Scientist: Let's start with the surface the binder covers. The target is the DUF1971 domain-containing protein from Sneathiella, possibly just one domain of it, and the binder is a nanobody. What does the covered patch look like? These are the two chains, each numbered sequentially from its first residue.
Target: MADPFQNLTKYSETPVFTEKSVPKSLQAAHSTKPGVWGKLCVLTGGLEFVLEAPVPVATFIQSGNHAVIEPTVRHHVQVTQPVTFKVEFYRG
Nanobody, the starting baseline: EVQLQASGGGLVQAGGSLRLSCAASRSIRSFIALGWYRQAPGKQRELVASILSGGLEIYPDSVKGRFAISRDNAENTVYLQMNSLKPEDTAVYYCNTEDANGDDFWGQGTQVTVSS

Folding the sequences together gives this model.
Amino acid sequence: MADPFQNLTKYSETPVFTEKSVPKSLQAAHSTKPGVWGKLCVLTGGLEFVLEAPVPVATFIQSGNHAVIEPTVRHHVQVTQPVTFKVEFYRG
Amino acid sequence: EVQLQASGGGLVQAGGSLRLSCAASRSIRSFIALGWYRQAPGKQRELVASILSGGLEIYPDSVKGRFAISRDNAENTVYLQMNSLKPEDTAVYYCNTEDANGDDFWGQGTQVTVSS
Repeated sequence: MADPFQNLTKYSETPVFTEKSVPKSLQAAHSTKPGVWGKLCVLTGGLEFVLEAPVPVATFIQSGNHAVIEPTVRHHVQVTQPVTFKVEFYRG
Repeated sequence: EVQLQASGGGLVQAGGSLRLSCAASRSIRSFIALGWYRQAPGKQRELVASILSGGLEIYPDSVKGRFAISRDNAENTVYLQMNSLKPEDTAVYYCNTEDANGDDFWGQGTQVTVSS
């Protein structure tokens, strides 16, 4: 499996969020800056990761798995059940 | 509980700039998210900019490249720099903070009006 993070450097991460503490901004359609990659790591439970364009695609991410946030790609999360997760940030 | 005071709104011509400020009554270091939202008449309140604990800045496409959020922890203040303003940016702008318990706090709005 190709690892888009293999040639990138982690430079920051969020704290661990829960279904109670997930920021509203992550649940609205948004994108990262050019050159900024995100690795949304689900630690327990699960959440929906939604890519917005050109047709919205929702993927359920379970514990032990991650979603890839490509630079500038519009996305959001939907949190409807117990979960813990964090986002790690990478750049070249 | 935190009190949030947004200021800096006004009337500006298209292409112009404004800088909004949101002063908090206590330390902003403990919040997991700081943000700006806006609401135009007859529309839903929408995200304009957010900065998360850890430094991630979040923008919708409608303002990306034109608006920049920043924070000054020493002054307990959140800023929104708005450049290249368009008439569709006309709205009441609200600042917001969110804590780790899932509670959020809203300031009173400041009106931004962009004339064509």

Colleague: It is mostly loop, with a short helix and parts of two strands. Two characters sit side by side. One is nonpolar: target P15, F17, P23, L26 and F89. The other is basic: target K24, K33 and R74. On the nanobody, I32, A33, L52, L56 and I58 cover the nonpolar part, while E57, D61 and D104 form salt bridges with K33, R74 and K24. E98 hydrogen-bonds to the backbone of K24. All of this is modelled: the structures and the rankings come from computation, and wherever we speak of binding, we mean a prediction and not a measurement.

Scientist: The first variant pairs G54S with D104E. What do those positions do in the baseline?

Colleague: G54, in CDR2, uses its backbone to hydrogen-bond to target S12. D104, in CDR3, makes the salt bridge with target K24. With both swaps in place, the variant ranks far worse, so the baseline stays. Its predicted pose is too uncertain to read new contacts from. Serine puts a side chain where glycine has none, and glutamate keeps the charge but is longer; either could disturb a close fit, and this pair can't say which.

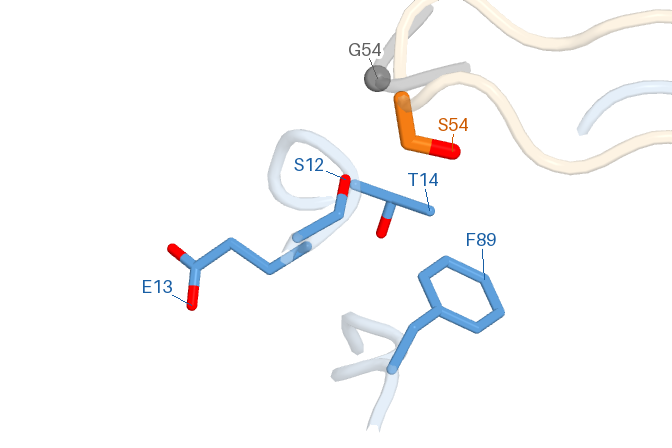
Close-up of G54S, with the old side chain in gray, the new one in orange and target residues S12, E13, T14 and F89 in blue. In every panel, a dashed line is a polar contact in that particular model; the text follows the consensus of the predictions, so the two can differ.

Scientist: Next, L56V and I58T, both in CDR2.

Colleague: L56 packs against target F89, and I58 against S25, L26 and H30. This variant ranks worse, and the baseline is unchanged. Again the model settles on no reliable pose. Threonine is more polar than isoleucine, which may suit the nonpolar contact at 58 less well, but L56V changes at the same time and the two effects aren't separated.

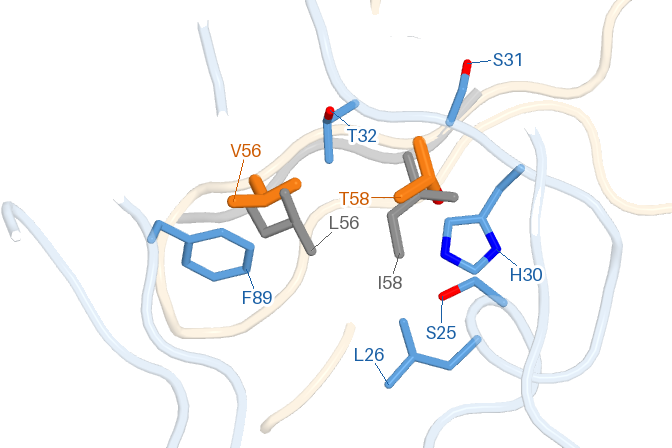
Close-up of L56V and I58T, with target residues S25, L26, H30, S31, T32 and F89.

Scientist: What about a ring at 58 instead: I58H, together with G102Q in CDR3?

Colleague: I58 has the contacts I just gave, and G102 only grazes target K20 and S21. Ranking puts this variant far worse than the baseline, which carries on. The new side chains can't be placed with confidence. Histidine, like threonine, is more polar than isoleucine, so the same suspicion applies, with G102Q as a second possible cause.

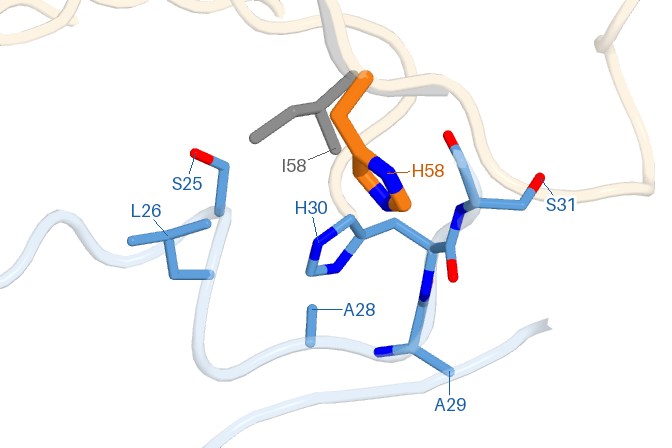
Close-up of I58H, the variant laid onto the earlier design's pose, with target residues S25, L26, A28, A29, H30 and S31.

Scientist: A100Y with D104E, then. That puts a large aromatic in CDR3.

Colleague: A100 makes only slight contact with target S21, and D104 holds the salt bridge with K24. The result is a variant that ranks far worse, and the baseline stays. No trustworthy contacts come out of the model. Tyrosine is much bulkier than alanine and may not fit there, but D104E is present too, so the blame can't be assigned.

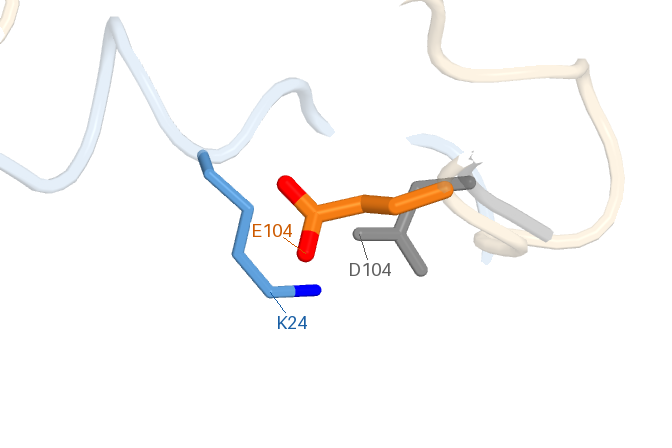
Close-up of D104E, with target residue K24.

Scientist: Now a single swap in CDR1: L34V.

Colleague: L34 has no steady contact with the target. Even so, the variant ranks worse, and we keep the baseline. Its pose is uncertain, and the contacts don't explain the drop. Any effect would have to be indirect.

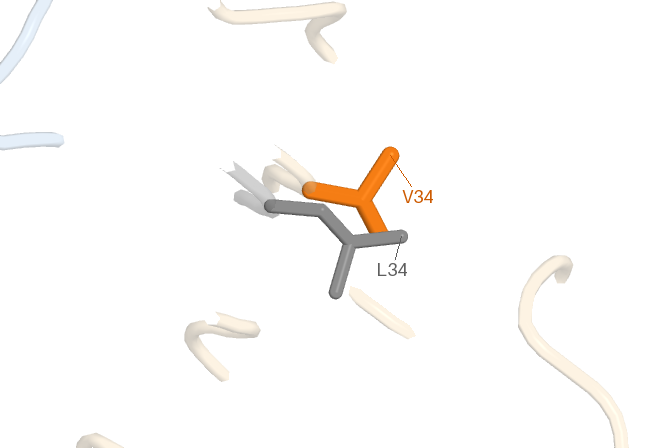
Close-up of L34V, where no target residue is close enough to be drawn.

Scientist: Back to 54, this time alone: G54K.

Colleague: That is the glycine whose backbone hydrogen-bonds to target S12. The lysine variant ranks far worse and is not carried forward. The model no longer gives a dependable pose. Since this swap stands alone, the loss belongs to it. A long side chain where there was none probably crowds the spot.

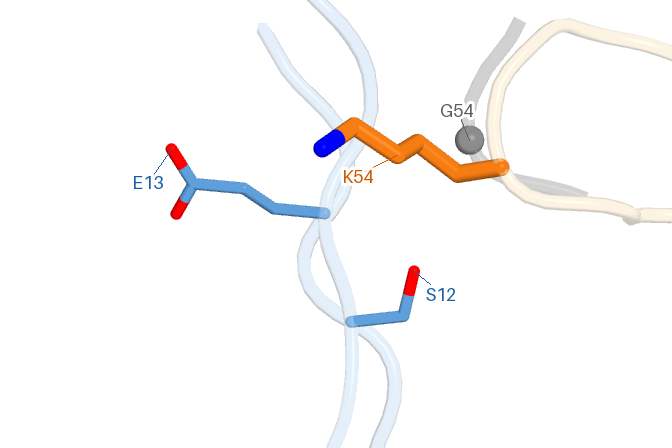
Close-up of G54K, with target residues S12 and E13.

Scientist: Y59F plus D104E. The first only removes a hydroxyl.

Colleague: Y59, in CDR2, lies at the edge of the contact, near target H30 and S31, and D104 pairs with K24. Together the swaps rank far worse, so the baseline holds. The new contacts can't be read. Losing a polar group beside polar neighbours may cost something, but D104E has now appeared in three variants that rank far worse, always with a partner, so it remains a suspect without being proven.

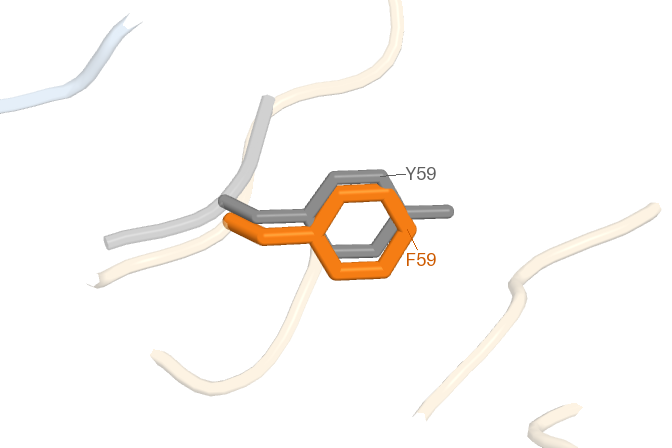
Close-up of Y59F, where no target residue is close enough to be drawn.

Scientist: Then N101D with D104G, which adds one acid to CDR3 and removes another.

Colleague: N101 lightly touches target K20, and D104 makes its salt bridge with K24. This one ranks far worse too, leaving the baseline as it was. The pose is not predicted with confidence. By charge alone, an aspartate near K20 ought to be tolerable, whereas glycine cannot pair with K24 at all. That points toward D104G, though the variant doesn't isolate it.

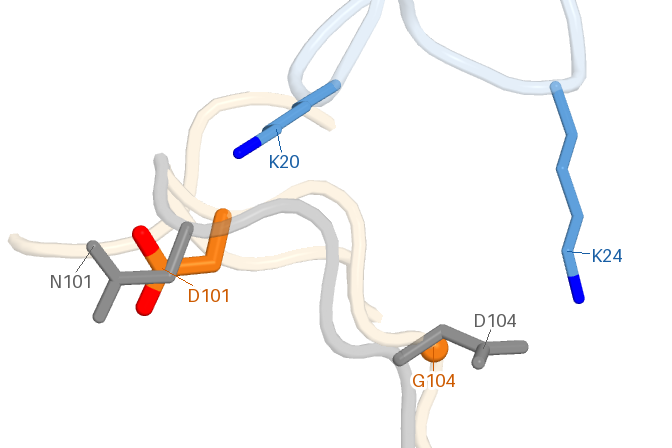
Close-up of N101D and D104G, with target residues K20 and K24.

Scientist: I32T and L56A both shrink nonpolar side chains. What do they give up?

Colleague: I32, in CDR1, packs on target F17, S21 and P23, and L56 packs on F89. The variant ranks better, and it becomes the new baseline. T32 now sits against P15 and F17, and A56 still reaches F89. Y59 gains a backbone-to-backbone hydrogen bond with target S31, while I58 loses its contact with L26. Perhaps the smaller side chains let the loops settle more comfortably, but the two swaps arrive together and neither can be credited alone.

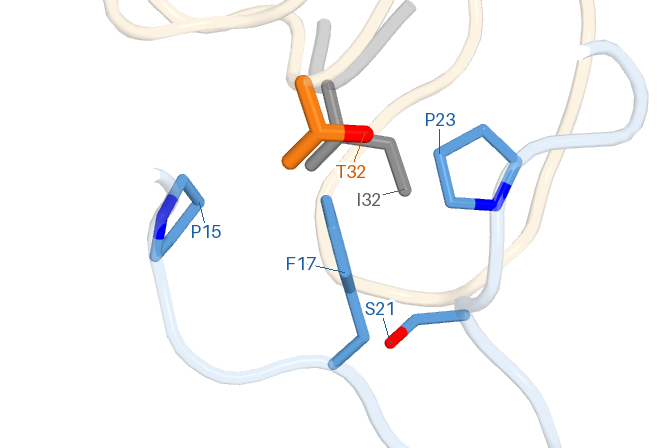
Close-up of I32T, with target residues P15, F17, S21 and P23.

Scientist: Starting from that new baseline, L52A trims another CDR2 leucine.

Colleague: L52 now packs on target T14 and P23. Alanine here ranks far worse, and the baseline stays with leucine. The pose loses its certainty as well. This is a lone swap, so position 52 is responsible; the likely reason is that alanine is too small to fill the nonpolar contact.

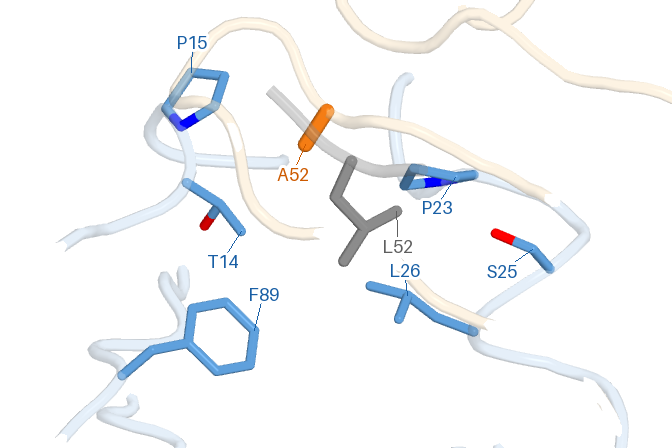
Close-up of L52A, with target residues T14, P15, P23, S25, L26 and F89.

Scientist: S53T with G54H?

Colleague: S53 packs on target P15, and G54 gives the backbone hydrogen bond to S12. The pair ranks far worse, and neither swap is kept. Its contacts can't be trusted. Histidine is the third side chain tried at 54, after serine and lysine, and crowding could account for all of them. Whether S53T adds to the damage is unknown.

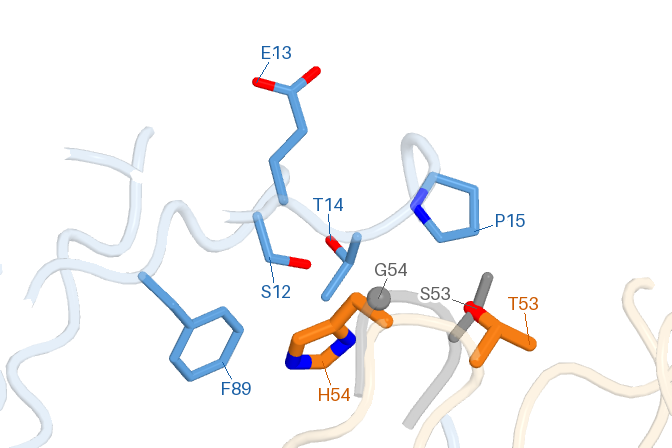
Close-up of S53T and G54H, with target residues S12, E13, T14, P15 and F89.

Scientist: G55A and G102K next. One adds a methyl, the other a positive charge.

Colleague: G55 has no steady contact with the target, and G102 only brushes K20 and S21. The variant ranks worse, so the baseline doesn't move. Here the pose is readable: A55 still touches nothing steadily, and K102 packs on K20 and S21. That is more contact, but it sets lysine beside lysine, and like charges repel. This probably counts against G102K, although G55A may contribute.

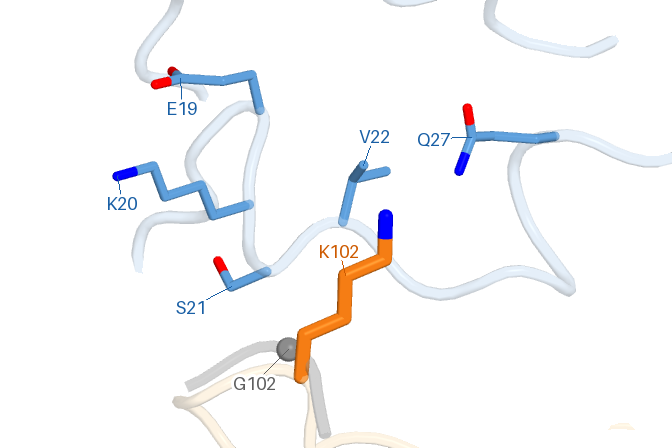
Close-up of G102K, with target residues E19, K20, S21, V22 and Q27.

Scientist: E98Q keeps nearly the same shape and removes the charge.

Colleague: In the baseline, E98 packs on target P23 and K24, and its side chain hydrogen-bonds to the backbone of K24. Without the charge, the variant ranks far worse, and glutamate stays. No confident arrangement replaces the old one. The swap is alone and the size is almost unchanged, so the missing negative charge beside a lysine is the likely reason.

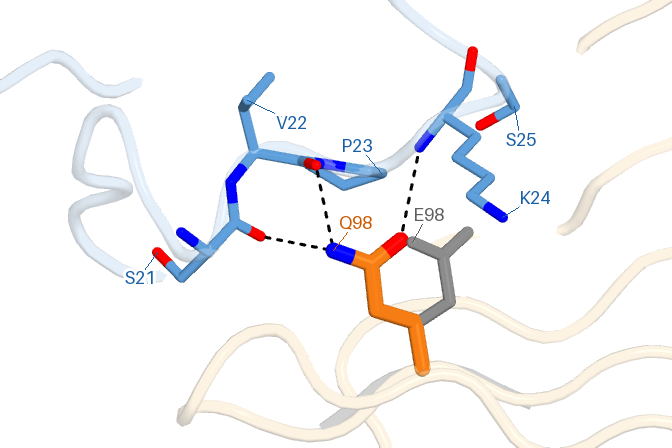
Close-up of E98Q, with target residues S21, V22, P23, K24 and S25.

Scientist: S53R, by itself?

Colleague: S53 is the small residue resting on target P15. Arginine ranks far worse there, and the baseline keeps its serine. The pose becomes unreliable. A long, charged side chain is probably a poor match for a proline that a small one already covers.

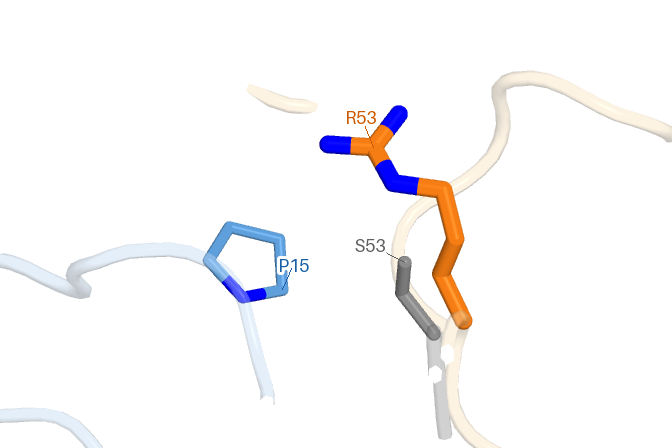
Close-up of S53R, with target residue P15.

Scientist: T32I would restore the original residue at 32, and L34M comes with it.

Colleague: T32 packs on target P15 and F17, while L34 still has no steady contact. The variant ranks worse and is set aside. Yet I32 touches more than T32 does: P15, F17, S21 and P23. M34 touches nothing steadily. So extra contact at 32 doesn't bring a better rank, and the contacts don't say why. L34M may be part of it, since L34V also ranks worse.

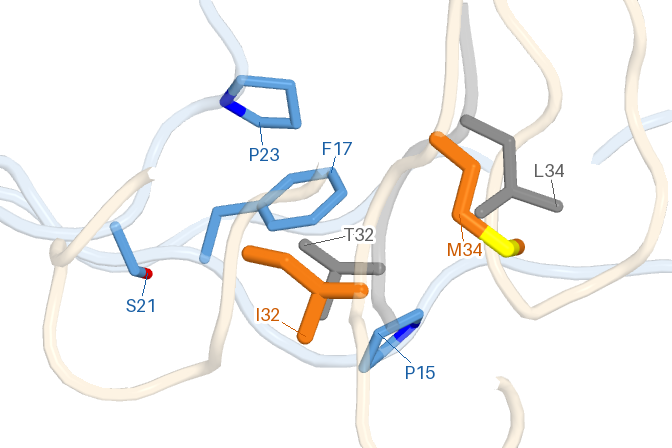
Close-up of T32I and L34M, with target residues P15, F17, S21 and P23.

Scientist: Y59E with E98F: an acid arrives at one position and leaves another.

Colleague: Y59 packs on target K33 and shares the backbone hydrogen bond with S31; E98 has its contacts with P23 and K24. This variant ranks worse, and the baseline remains. E59 keeps the backbone bond, adds another from its own backbone to S31, and forms a salt bridge with K33. F98 packs on S21, V22 and P23 but loses the hydrogen bond to K24. Elsewhere, L52 gains F89 and L47 loses A28. The acid gained near K33 seems not to make up for the one lost near K24, which agrees with E98Q, though the two swaps aren't separated.

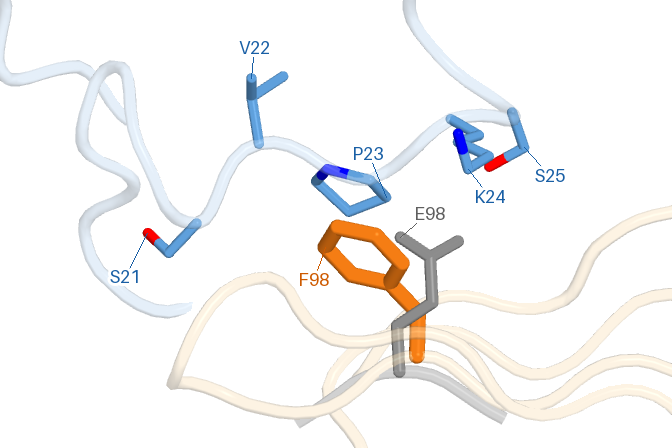
Close-up of E98F, with target residues S21, V22, P23, K24 and S25.

Scientist: I28L and E57D are both conservative. What is at stake?

Colleague: I28, in CDR1, has no steady target contact. E57 packs on target K33 and forms a salt bridge with it. The variant ranks better and becomes the baseline. Its listed contacts are the same as before: L28 touches nothing steadily, and D57 keeps both the packing and the salt bridge. Aspartate evidently preserves the needed charge, but the contacts don't explain the gain or show which swap brings it.

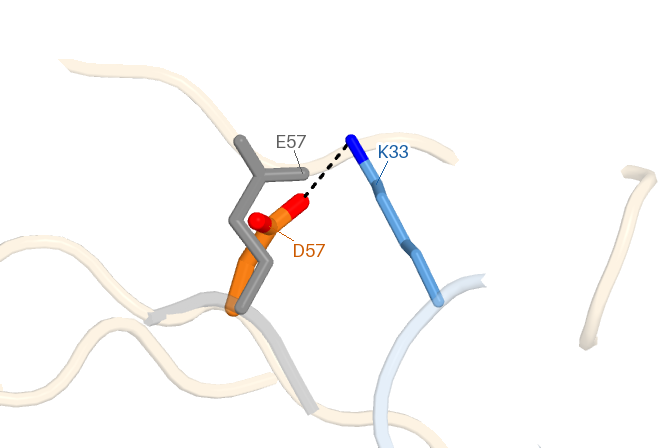
Close-up of E57D, with target residue K33.

Scientist: And I58L, on top of that baseline?

Colleague: I58 packs on target S25, H30 and S31 at this point. With leucine the variant ranks better, and it is the new baseline. L58 itself keeps only H30, while Y37 picks up packing on K24. Leucine stays nonpolar, unlike threonine and histidine, which may be why position 58 accepts it. Its own contacts shrink, however, so they don't account for the improvement.

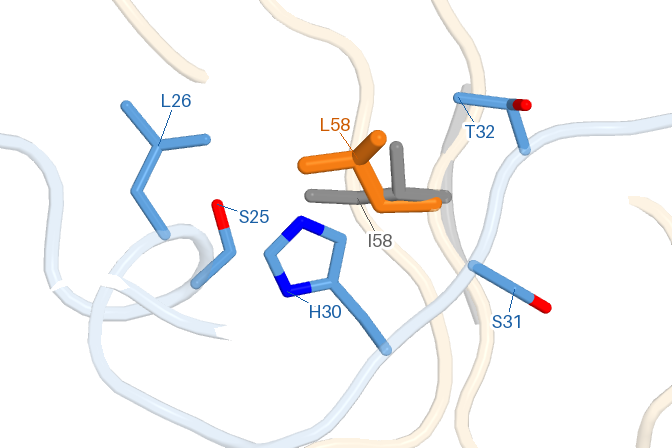
Close-up of I58L, with target residues S25, L26, H30, S31 and T32.

Scientist: So where does the sequence end up?

Colleague: That last variant is the best overall. It carries I28L, I32T, L56A, E57D and I58L, and it ranks far better than the starting design, with a confidently predicted interface.
Best design: EVQLQASGGGLVQAGGSLRLSCAASRSLRSFTALGWYRQAPGKQRELVASILSGGADLYPDSVKGRFAISRDNAENTVYLQMNSLKPEDTAVYYCNTEDANGDDFWGQGTQVTVSS

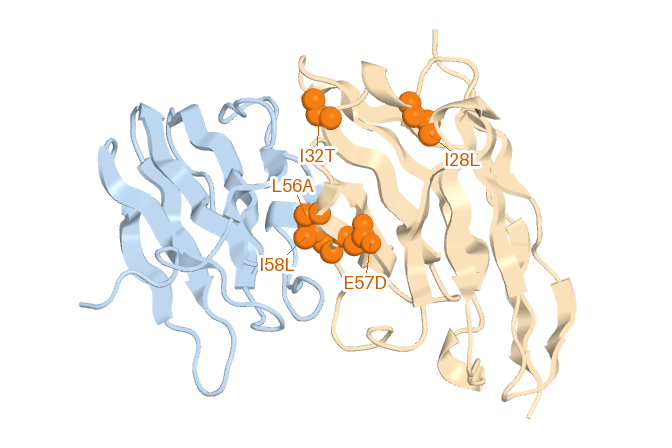
The whole complex, target in pale blue and binder in pale orange, with the side chains that differ from the start as orange spheres.

Scientist: What does this target want from a binder, then?

Colleague: The predictions favor acids facing its lysines and arginine. E98 near K24 is the clearest case: glutamine alone ranks far worse, and phenylalanine, in a pair, ranks worse. D104 also pairs with K24, and every variant that changes it ranks far worse, but always with a second swap. At 57, aspartate serves K33 at least as well as glutamate in the one pair that tests it. D61 pairs with R74 throughout and is never varied.

Scientist: And the nonpolar part?

Colleague: Keep L52 large and nonpolar against T14 and P23. Keep 58 nonpolar: leucine ranks better than isoleucine, while threonine and histidine appear only in paired variants that rank worse or far worse. More bulk isn't always favored, though. Threonine at 32 and alanine at 56 come in together with a better rank, and returning isoleucine to 32, alongside L34M, ranks worse.

Scientist: What should a designer avoid?

Colleague: Side chains at 54, where glycine offers its backbone to S12; lysine alone ranks far worse, and serine and histidine do so in pairs. Avoid arginine at 53, where a small serine covers P15. Be wary of adding positive charge near K20, though G102K is tested only with G55A. Leave L34 alone as well: it has no steady target contact, yet valine there ranks worse. And don't judge a swap by how much it touches, because several here gain contacts and still rank worse.